User: The target is the aerobic respiration control protein ArcA from Enterobacteriaceae.

Target sequence: MVGKLDINSRSLIGPDGEQYKLPRSEFRAMLHFCENPGKIQSRAELLKKMTGRELKPHDRTVDVTIRRIRKHFESTPDTPEIIATIHGEGYRFCGDLED

Starting antibody Fv, numbered sequentially along each chain: VH: EVQLVQSGAEVKKPGESLKISCKGSGYTAKYLVIGWVRQMPGKGLEWMGIIDLDTSSTRYSPSFQGQVTISADKSITTAYLQWSSLKASDTAMYYCARVDFKSYLITYDLWGQGTLVTVSS VL: DIVMTQTPLSSPVTLGQPASISCRSSQSLQDSDGGINLSWLQQRPGQPPRLLIYEGSNRFSGVPDRFSGSGAGTDFTLKISRVEAEDVGVYYCMQDEELPDTFGGGTKVEIK

Backbone model:
Amino acid sequence: MVGKLDINSRSLIGPDGEQYKLPRSEFRAMLHFCENPGKIQSRAELLKKMTGRELKPHDRTVDVTIRRIRKHFESTPDTPEIIATIHGEGYRFCGDLED
Amino acid sequence: EVQLVQSGAEVKKPGESLKISCKGSGYTAKYLVIGWVRQMPGKGLEWMGIIDLDTSSTRYSPSFQGQVTISADKSITTAYLQWSSLKASDTAMYYCARVDFKSYLITYDLWGQGTLVTVSS
Amino acid sequence: DIVMTQTPLSSPVTLGQPASISCRSSQSLQDSDGGINLSWLQQRPGQPPRLLIYEGSNRFSGVPDRFSGSGAGTDFTLKISRVEAEDVGVYYCMQDEELPDTFGGGTKVEIK
């Protein structure tokens, strides 16, 4: 169960109509996921889309951003994880989000 | 290469209708958001509203809600600003600007040249 | 609506001297990740506005390094380290933290 990504306001709009304004990094990541549904996105790919820079060792920016995105969806019981961690490869968007 | 090109200056009388345009060249409409900004003679900038060219979803400043219509034709990558009945107080320069999220959210980075609207009896 | 207050209204400066423009917002312009939703625009006489600084402190492409932005929370500053003749114009701060986007009232920079 997933909502809508509203580009005009940089917001997630939940299925109950509640609006969550996304920080720029979260919005950039969500936009990239919506453009690439079901595909594994490496940390390097995500960081480049979020910030334009190359991934360095121990850069946690992507992981922190994904954690923050996940928190927006934690209030719905039994909701499948919207972004899956693919160990050693990156992240995959598993949600159903209208854009 | 990429540009916002606005329609030419307008001289109108009170009560007349008007539709001015802002065309994006070198673009597709997907993820392109165009904002409209008014500048009255000798005054500052006033945000009027925005439109997502792909979906035609619009948001208006409370000051302009019901006063103008913002619309789009995505097949020609064009946004419009429209009045049904002009007032003398609508005399101003009108700019369009890009709110393009595909470029990683550098907003208002591209501006049209402006359209001068003069409304006088 | 977020109110943006600029000072000074007018900043006459001697050529080659610094200028400093203040912008204050009625509520924080920082995202939860620390990102800053504040831009600075320049409008030269007879021209459309152009972007100078985005996200609080980042110079846009082609903007000389004599322009710098700083600040956090509700207080922001644009500095011109050495004013040149081409810097004459009106400067606006603008927030895009929440709709409607809003501008400061503008600061006119002029020589002398």

Model: All structures and binding outcomes here are predictions, with no measurements behind them.

User: The first candidate is heavy-chain S57L/R59T with light-chain D96Q. S57 hydrogen-bonds to target N8, R59 forms a salt bridge with target D6, and D96 pairs with target R10 and R24. What happens?

Model: Predicted affinity falls, so the start remains the parent sequence. No reliable pose emerges. Removing charged partners may hurt, but the three effects cannot be separated.

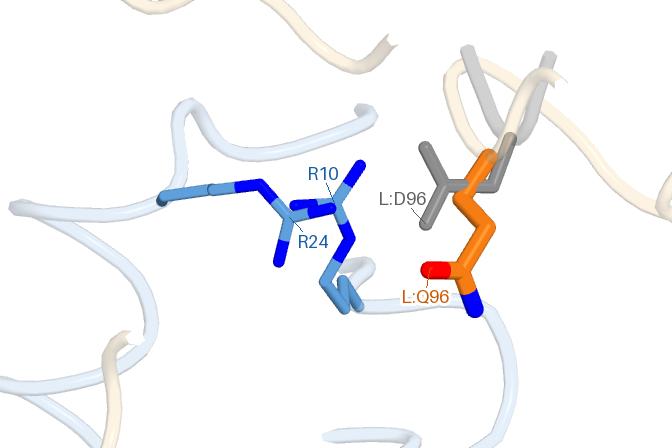
Light-chain D96Q beside target R10 and R24, with the old side chain gray, the new one orange and target residues blue. Each close-up shows one of several predicted models, with close polar atoms joined by dashes; the discussion ignores those that don't recur across predictions.

User: What about heavy-chain I106D? This CDR-H3 isoleucine has no consistent contact with the target.

Model: Predicted affinity rises sharply, and this becomes the parent sequence. D106 forms salt bridges with target R24 and R28, plus a backbone hydrogen bond with R24. Heavy-chain K30 and Y31 also reach target D99. A carboxylate probably suits these helical arginines much better than a hydrocarbon does.

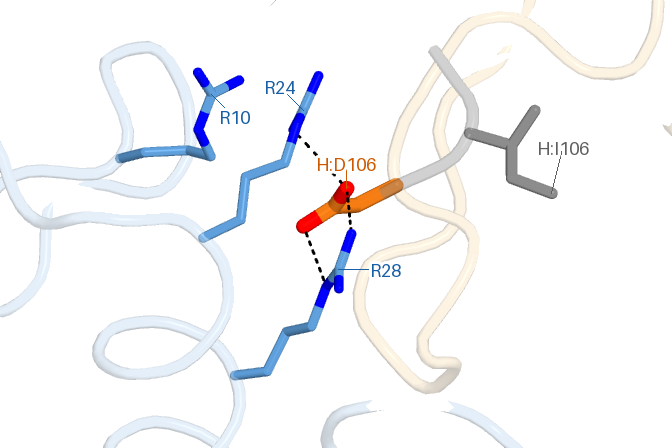
Heavy-chain I106D with target R10, R24 and R28.

User: Next is heavy-chain Y104L. The tyrosine rests against target T51 and G52 and shares a backbone hydrogen bond with R28.

Model: It ranks about the same, and the parent sequence stays. Leucine keeps the backbone bond and leans on target R28, while heavy-chain K30 and Y31 lose target D99. The aromatic ring appears dispensable.

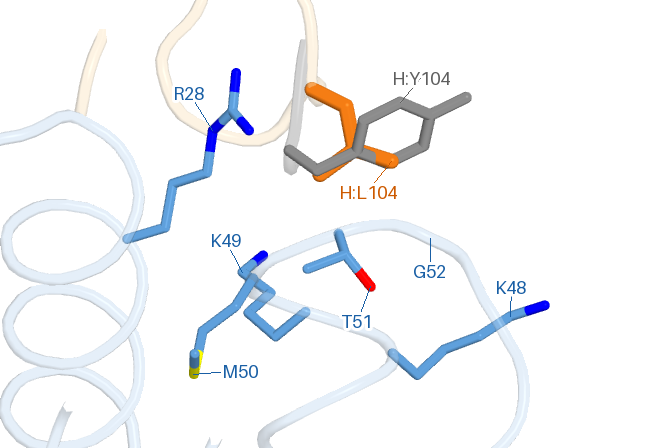
Heavy-chain Y104L near target R28, T51 and G52.

User: How does heavy-chain S103D/Y104P/D106I fare? S103 grazes target K49, Y104 contacts target R28, T51 and G52, and D106 bridges target R24 and R28.

Model: The predicted loss is large, and the candidate is dropped. Its pose is too uncertain to assign contacts. Undoing the aspartate likely matters, and proline might also distort the loop.

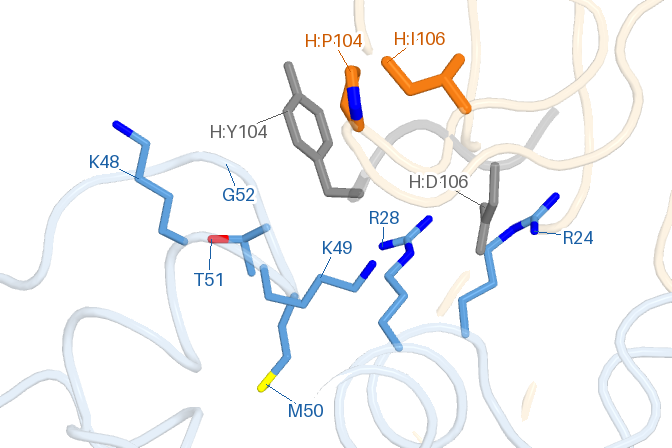
Heavy-chain Y104P/D106I overlaid on the parent sequence's pose, near target R24, R28 and T51.

User: Consider heavy-chain Y31R/R59G with light-chain D31L. Y31 touches target L31, E35 and D99, and R59 now only brushes target D6, N8 and S9. D31 meets target P23 and hydrogen-bonds to the R24 backbone.

Model: It ranks far worse than the parent sequence. Heavy-chain R31 touches target I7 and pairs with D99, while G59 hardly reaches target N8. Light-chain L31 still meets target P23, but its side chain cannot hydrogen-bond. Losing that bond and the tyrosine's packing could both contribute.

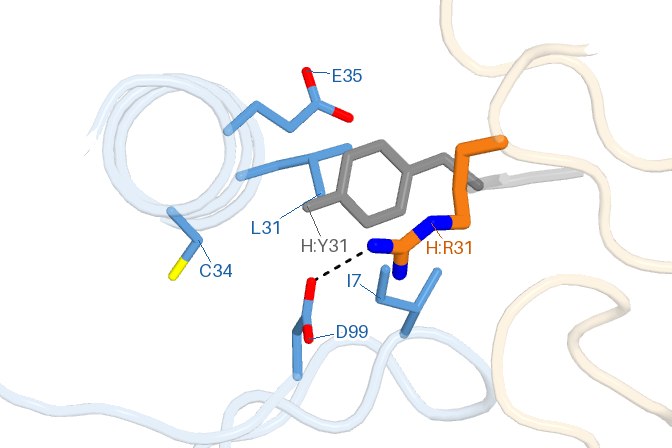
Heavy-chain Y31R among target I7, L31, E35 and D99.

User: And heavy-chain L32N/Y104L with light-chain D33A? L32 skims target I7, Y104 contacts target R28, T51 and G52, and D33 touches target P23 and pairs with R68.

Model: Predicted affinity is higher, and all three enter the parent sequence. N32 still skims target I7, L104 lies against target R28 and T51, and A33 keeps target P23 without the salt bridge. The contacts do not explain the gain. Y104L alone is neutral, which points to the other mutations or their combination.

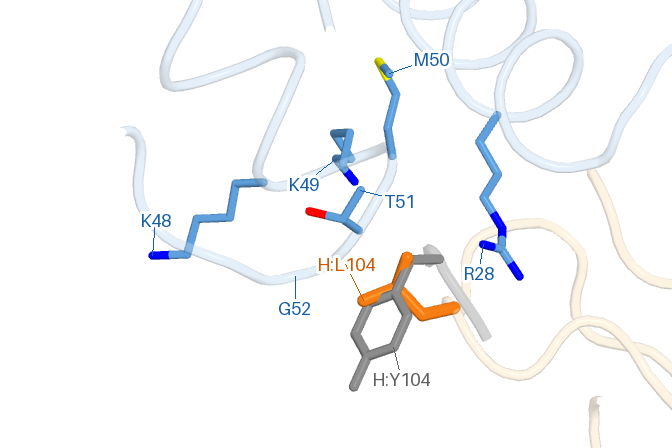
Heavy-chain Y104L beside target R28 and K48 through G52.

User: Now take heavy-chain D52I with light-chain D31Q/N37G. D52 contacts target I7 and N8, D31 contacts target P23 and the R24 backbone, and N37 hydrogen-bonds to target R24.

Model: Predicted affinity falls steeply, so none is kept. I52 sits against target N8 without the former backbone bond, Q31 preserves the aspartate's contacts, and G37 scarcely reaches target R24. Heavy-chain S57 also loses its bond to target N8. The missing hydrogen bonds are a plausible cause.

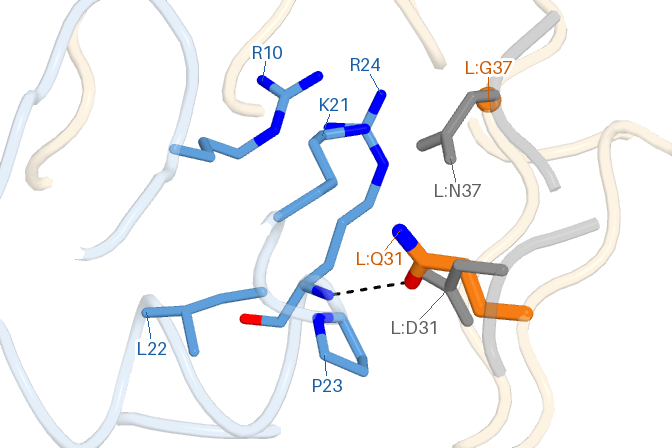
Light-chain D31Q/N37G near target R10, P23 and R24.

User: What comes of heavy-chain S57D/F101A with light-chain L99E? S57 has a backbone bond with target N8, F101 nestles against target I7, R10 and F27, and L99 touches target S9.

Model: This ranks worse than the parent sequence. D57 gains a salt bridge to target K4 but approaches the like-charged D6, which loses its pairing with heavy-chain R59. A101 no longer reaches target R10, and E99 makes only glancing contact. Repulsion and thinner packing may outweigh the new bridge.

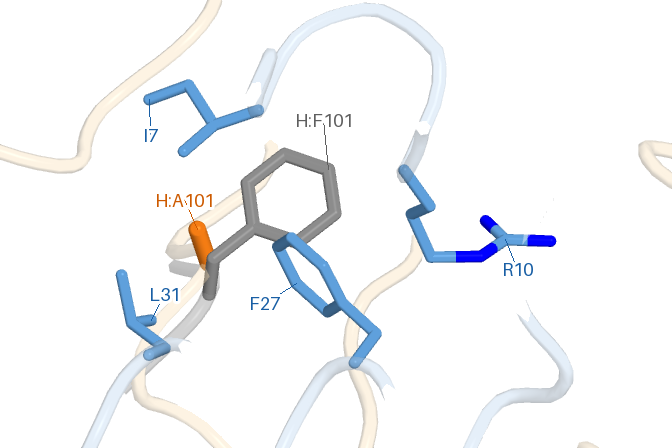
Heavy-chain F101A with target I7, R10, F27 and L31.

User: How about heavy-chain V33S? This CDR-H1 valine lies against target I7.

Model: There is a predicted gain, and the mutation joins the parent sequence. Serine hydrogen-bonds to target N8, although heavy-chain D52 loses its backbone bond there. A small hydroxyl probably suits the neighboring asparagine better than valine's methyl groups do.

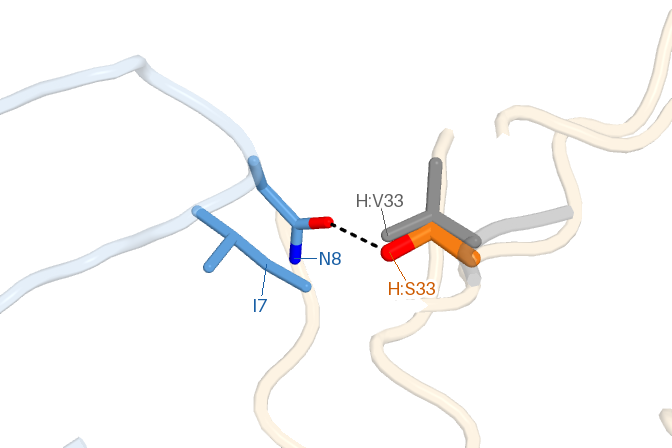
Heavy-chain V33S beside target I7 and N8.

User: What does heavy-chain D106Y do? The aspartate pairs with target R24 and R28 and now has backbone bonds with R10 and R24.

Model: Predicted affinity is much lower, so aspartate stays. Tyrosine lies against target R24, F27 and R28, but the salt bridges and backbone bonds at this position disappear. Added bulk apparently cannot replace them.

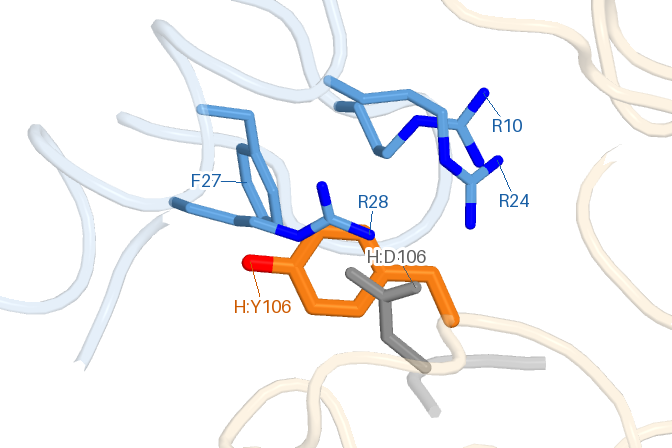
Heavy-chain D106Y among target R10, R24, F27 and R28.

User: Heavy-chain K30 forms a salt bridge with target D99. How does K30R compare?

Model: Predicted affinity is essentially unchanged, and the parent sequence keeps lysine. Arginine makes the same bridge, suggesting either positive side chain serves.

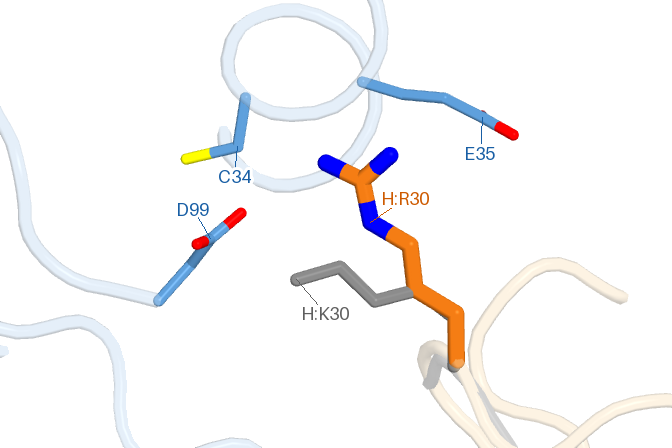
Heavy-chain K30R near target C34, E35 and D99.

User: And heavy-chain D106V, replacing the aspartate that contacts target R10, R24 and R28?

Model: It ranks worse and is set aside. Valine loses both salt bridges but retains the backbone bond with target R24. Tyrosine and isoleucine lack that bond, which may explain why valine costs less.

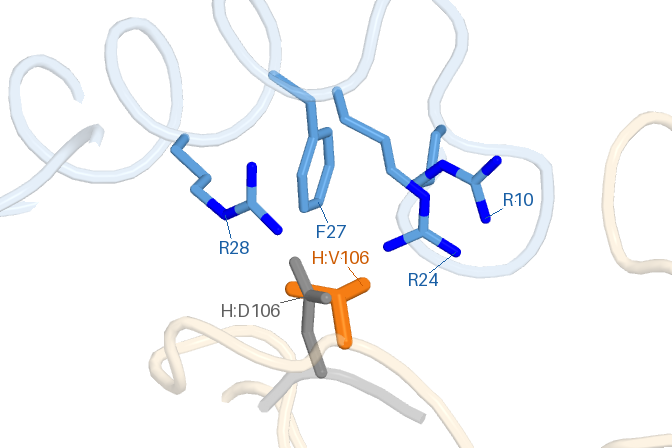
Heavy-chain D106V with target R10, R24, F27 and R28.

User: Next is heavy-chain S57Q with light-chain D31Y/D96Y. S57 has its backbone bond with target N8, D31 contacts target P23 and R24, and D96 pairs with target R10 and R24.

Model: A large predicted loss leaves the parent sequence in place. Q57 keeps its bond, but light-chain Y31 has no lasting target contact, and Y96 makes only a backbone bond with target R10. Removing two acids from this basic patch is the likeliest cause, though neither mutation is isolated.

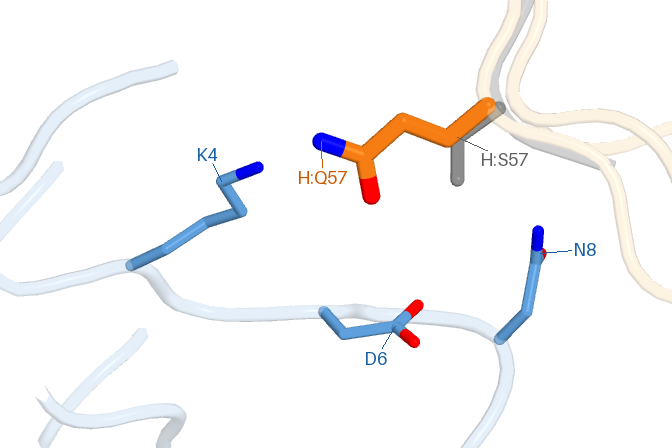
Heavy-chain S57Q beside target K4, D6 and N8.

User: What about heavy-chain Y31F/R59Q/D106I? Y31 touches target L31 and E35 and hydrogen-bonds to D99. R59 engages target D6 and S9, and D106 bridges target R24 and R28.

Model: The candidate ranks far worse and is not carried forward. F31 loses target D99, Q59 shifts to target N8, and I106 makes no persistent contact. Given the earlier comparison of isoleucine and aspartate, position 106 could account for much of the loss.

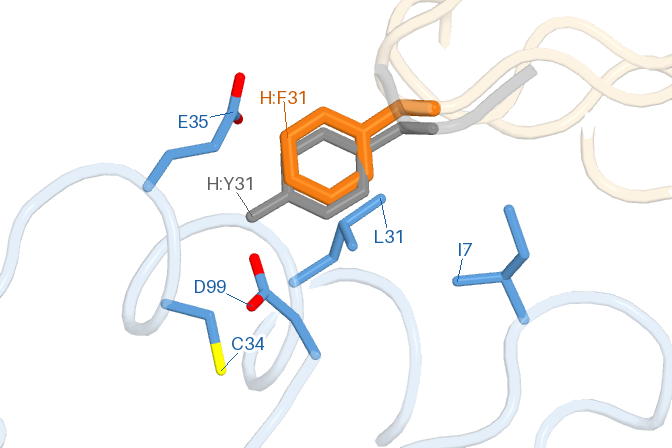
Heavy-chain Y31F among target I7, L31, E35 and D99.

User: Heavy-chain D52 rests against target I7. What happens with D52N?

Model: Predicted affinity holds about level, and the parent sequence is retained. Asparagine makes the same contact with a similar shape, so charge seems unimportant here.

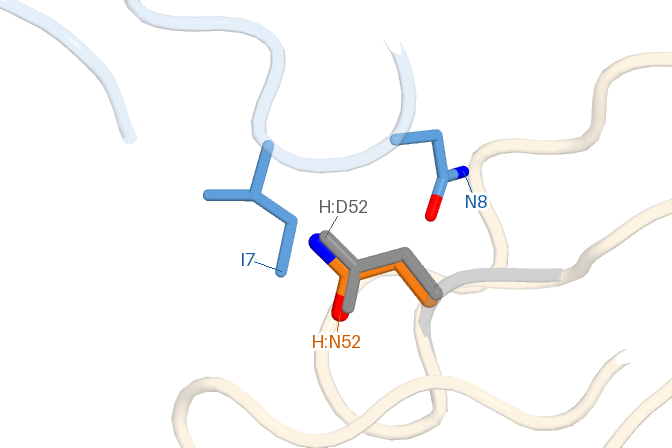
Heavy-chain D52N with target I7 and N8.

User: Which candidate ranks best overall, and what does this target want from a binder?

Model: The best carries heavy-chain L32N/V33S/Y104L/I106D and light-chain D33A. Its predicted affinity is far higher than the start's, and its interface is modelled with confidence.

Final sequence: VH: EVQLVQSGAEVKKPGESLKISCKGSGYTAKYNSIGWVRQMPGKGLEWMGIIDLDTSSTRYSPSFQGQVTISADKSITTAYLQWSSLKASDTAMYYCARVDFKSLLDTYDLWGQGTLVTVSS VL: DIVMTQTPLSSPVTLGQPASISCRSSQSLQDSAGGINLSWLQQRPGQPPRLLIYEGSNRFSGVPDRFSGSGAGTDFTLKISRVEAEDVGVYYCMQDEELPDTFGGGTKVEIK

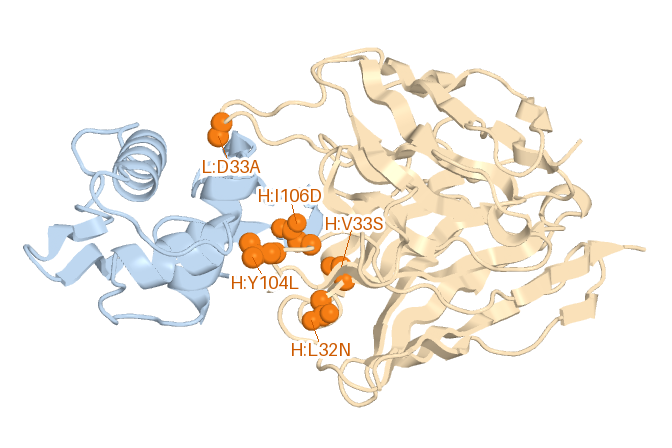
The whole final complex, with the target pale blue, the binder pale orange and side chains that differ from the start as orange spheres.

The predictions chiefly favor acidic side chains facing target R10, R24 and R28. Heavy-chain D106 has the clearest support. Light-chain D96 and E55 add salt bridges, while light-chain D31 and N37 hydrogen-bond to target R24.

Around target D6 through S9, they favor a small polar residue at heavy-chain 33, alongside heavy-chain S57 and a positive R59. Heavy-chain F101 supplies aromatic packing against target I7 and F27, and heavy-chain Y31 does so against target L31 and E35. Among these, only position 33 is varied alone.

There is latitude for lysine or arginine at heavy-chain 30, aspartate or asparagine at 52, and tyrosine or leucine at 104. The predictions disfavor hydrophobic or aromatic residues at heavy-chain 106. Less certainly, since the evidence comes from combined mutations, they also disfavor removing the acids at light-chain 31 and 96 or placing a negative charge beside target D6.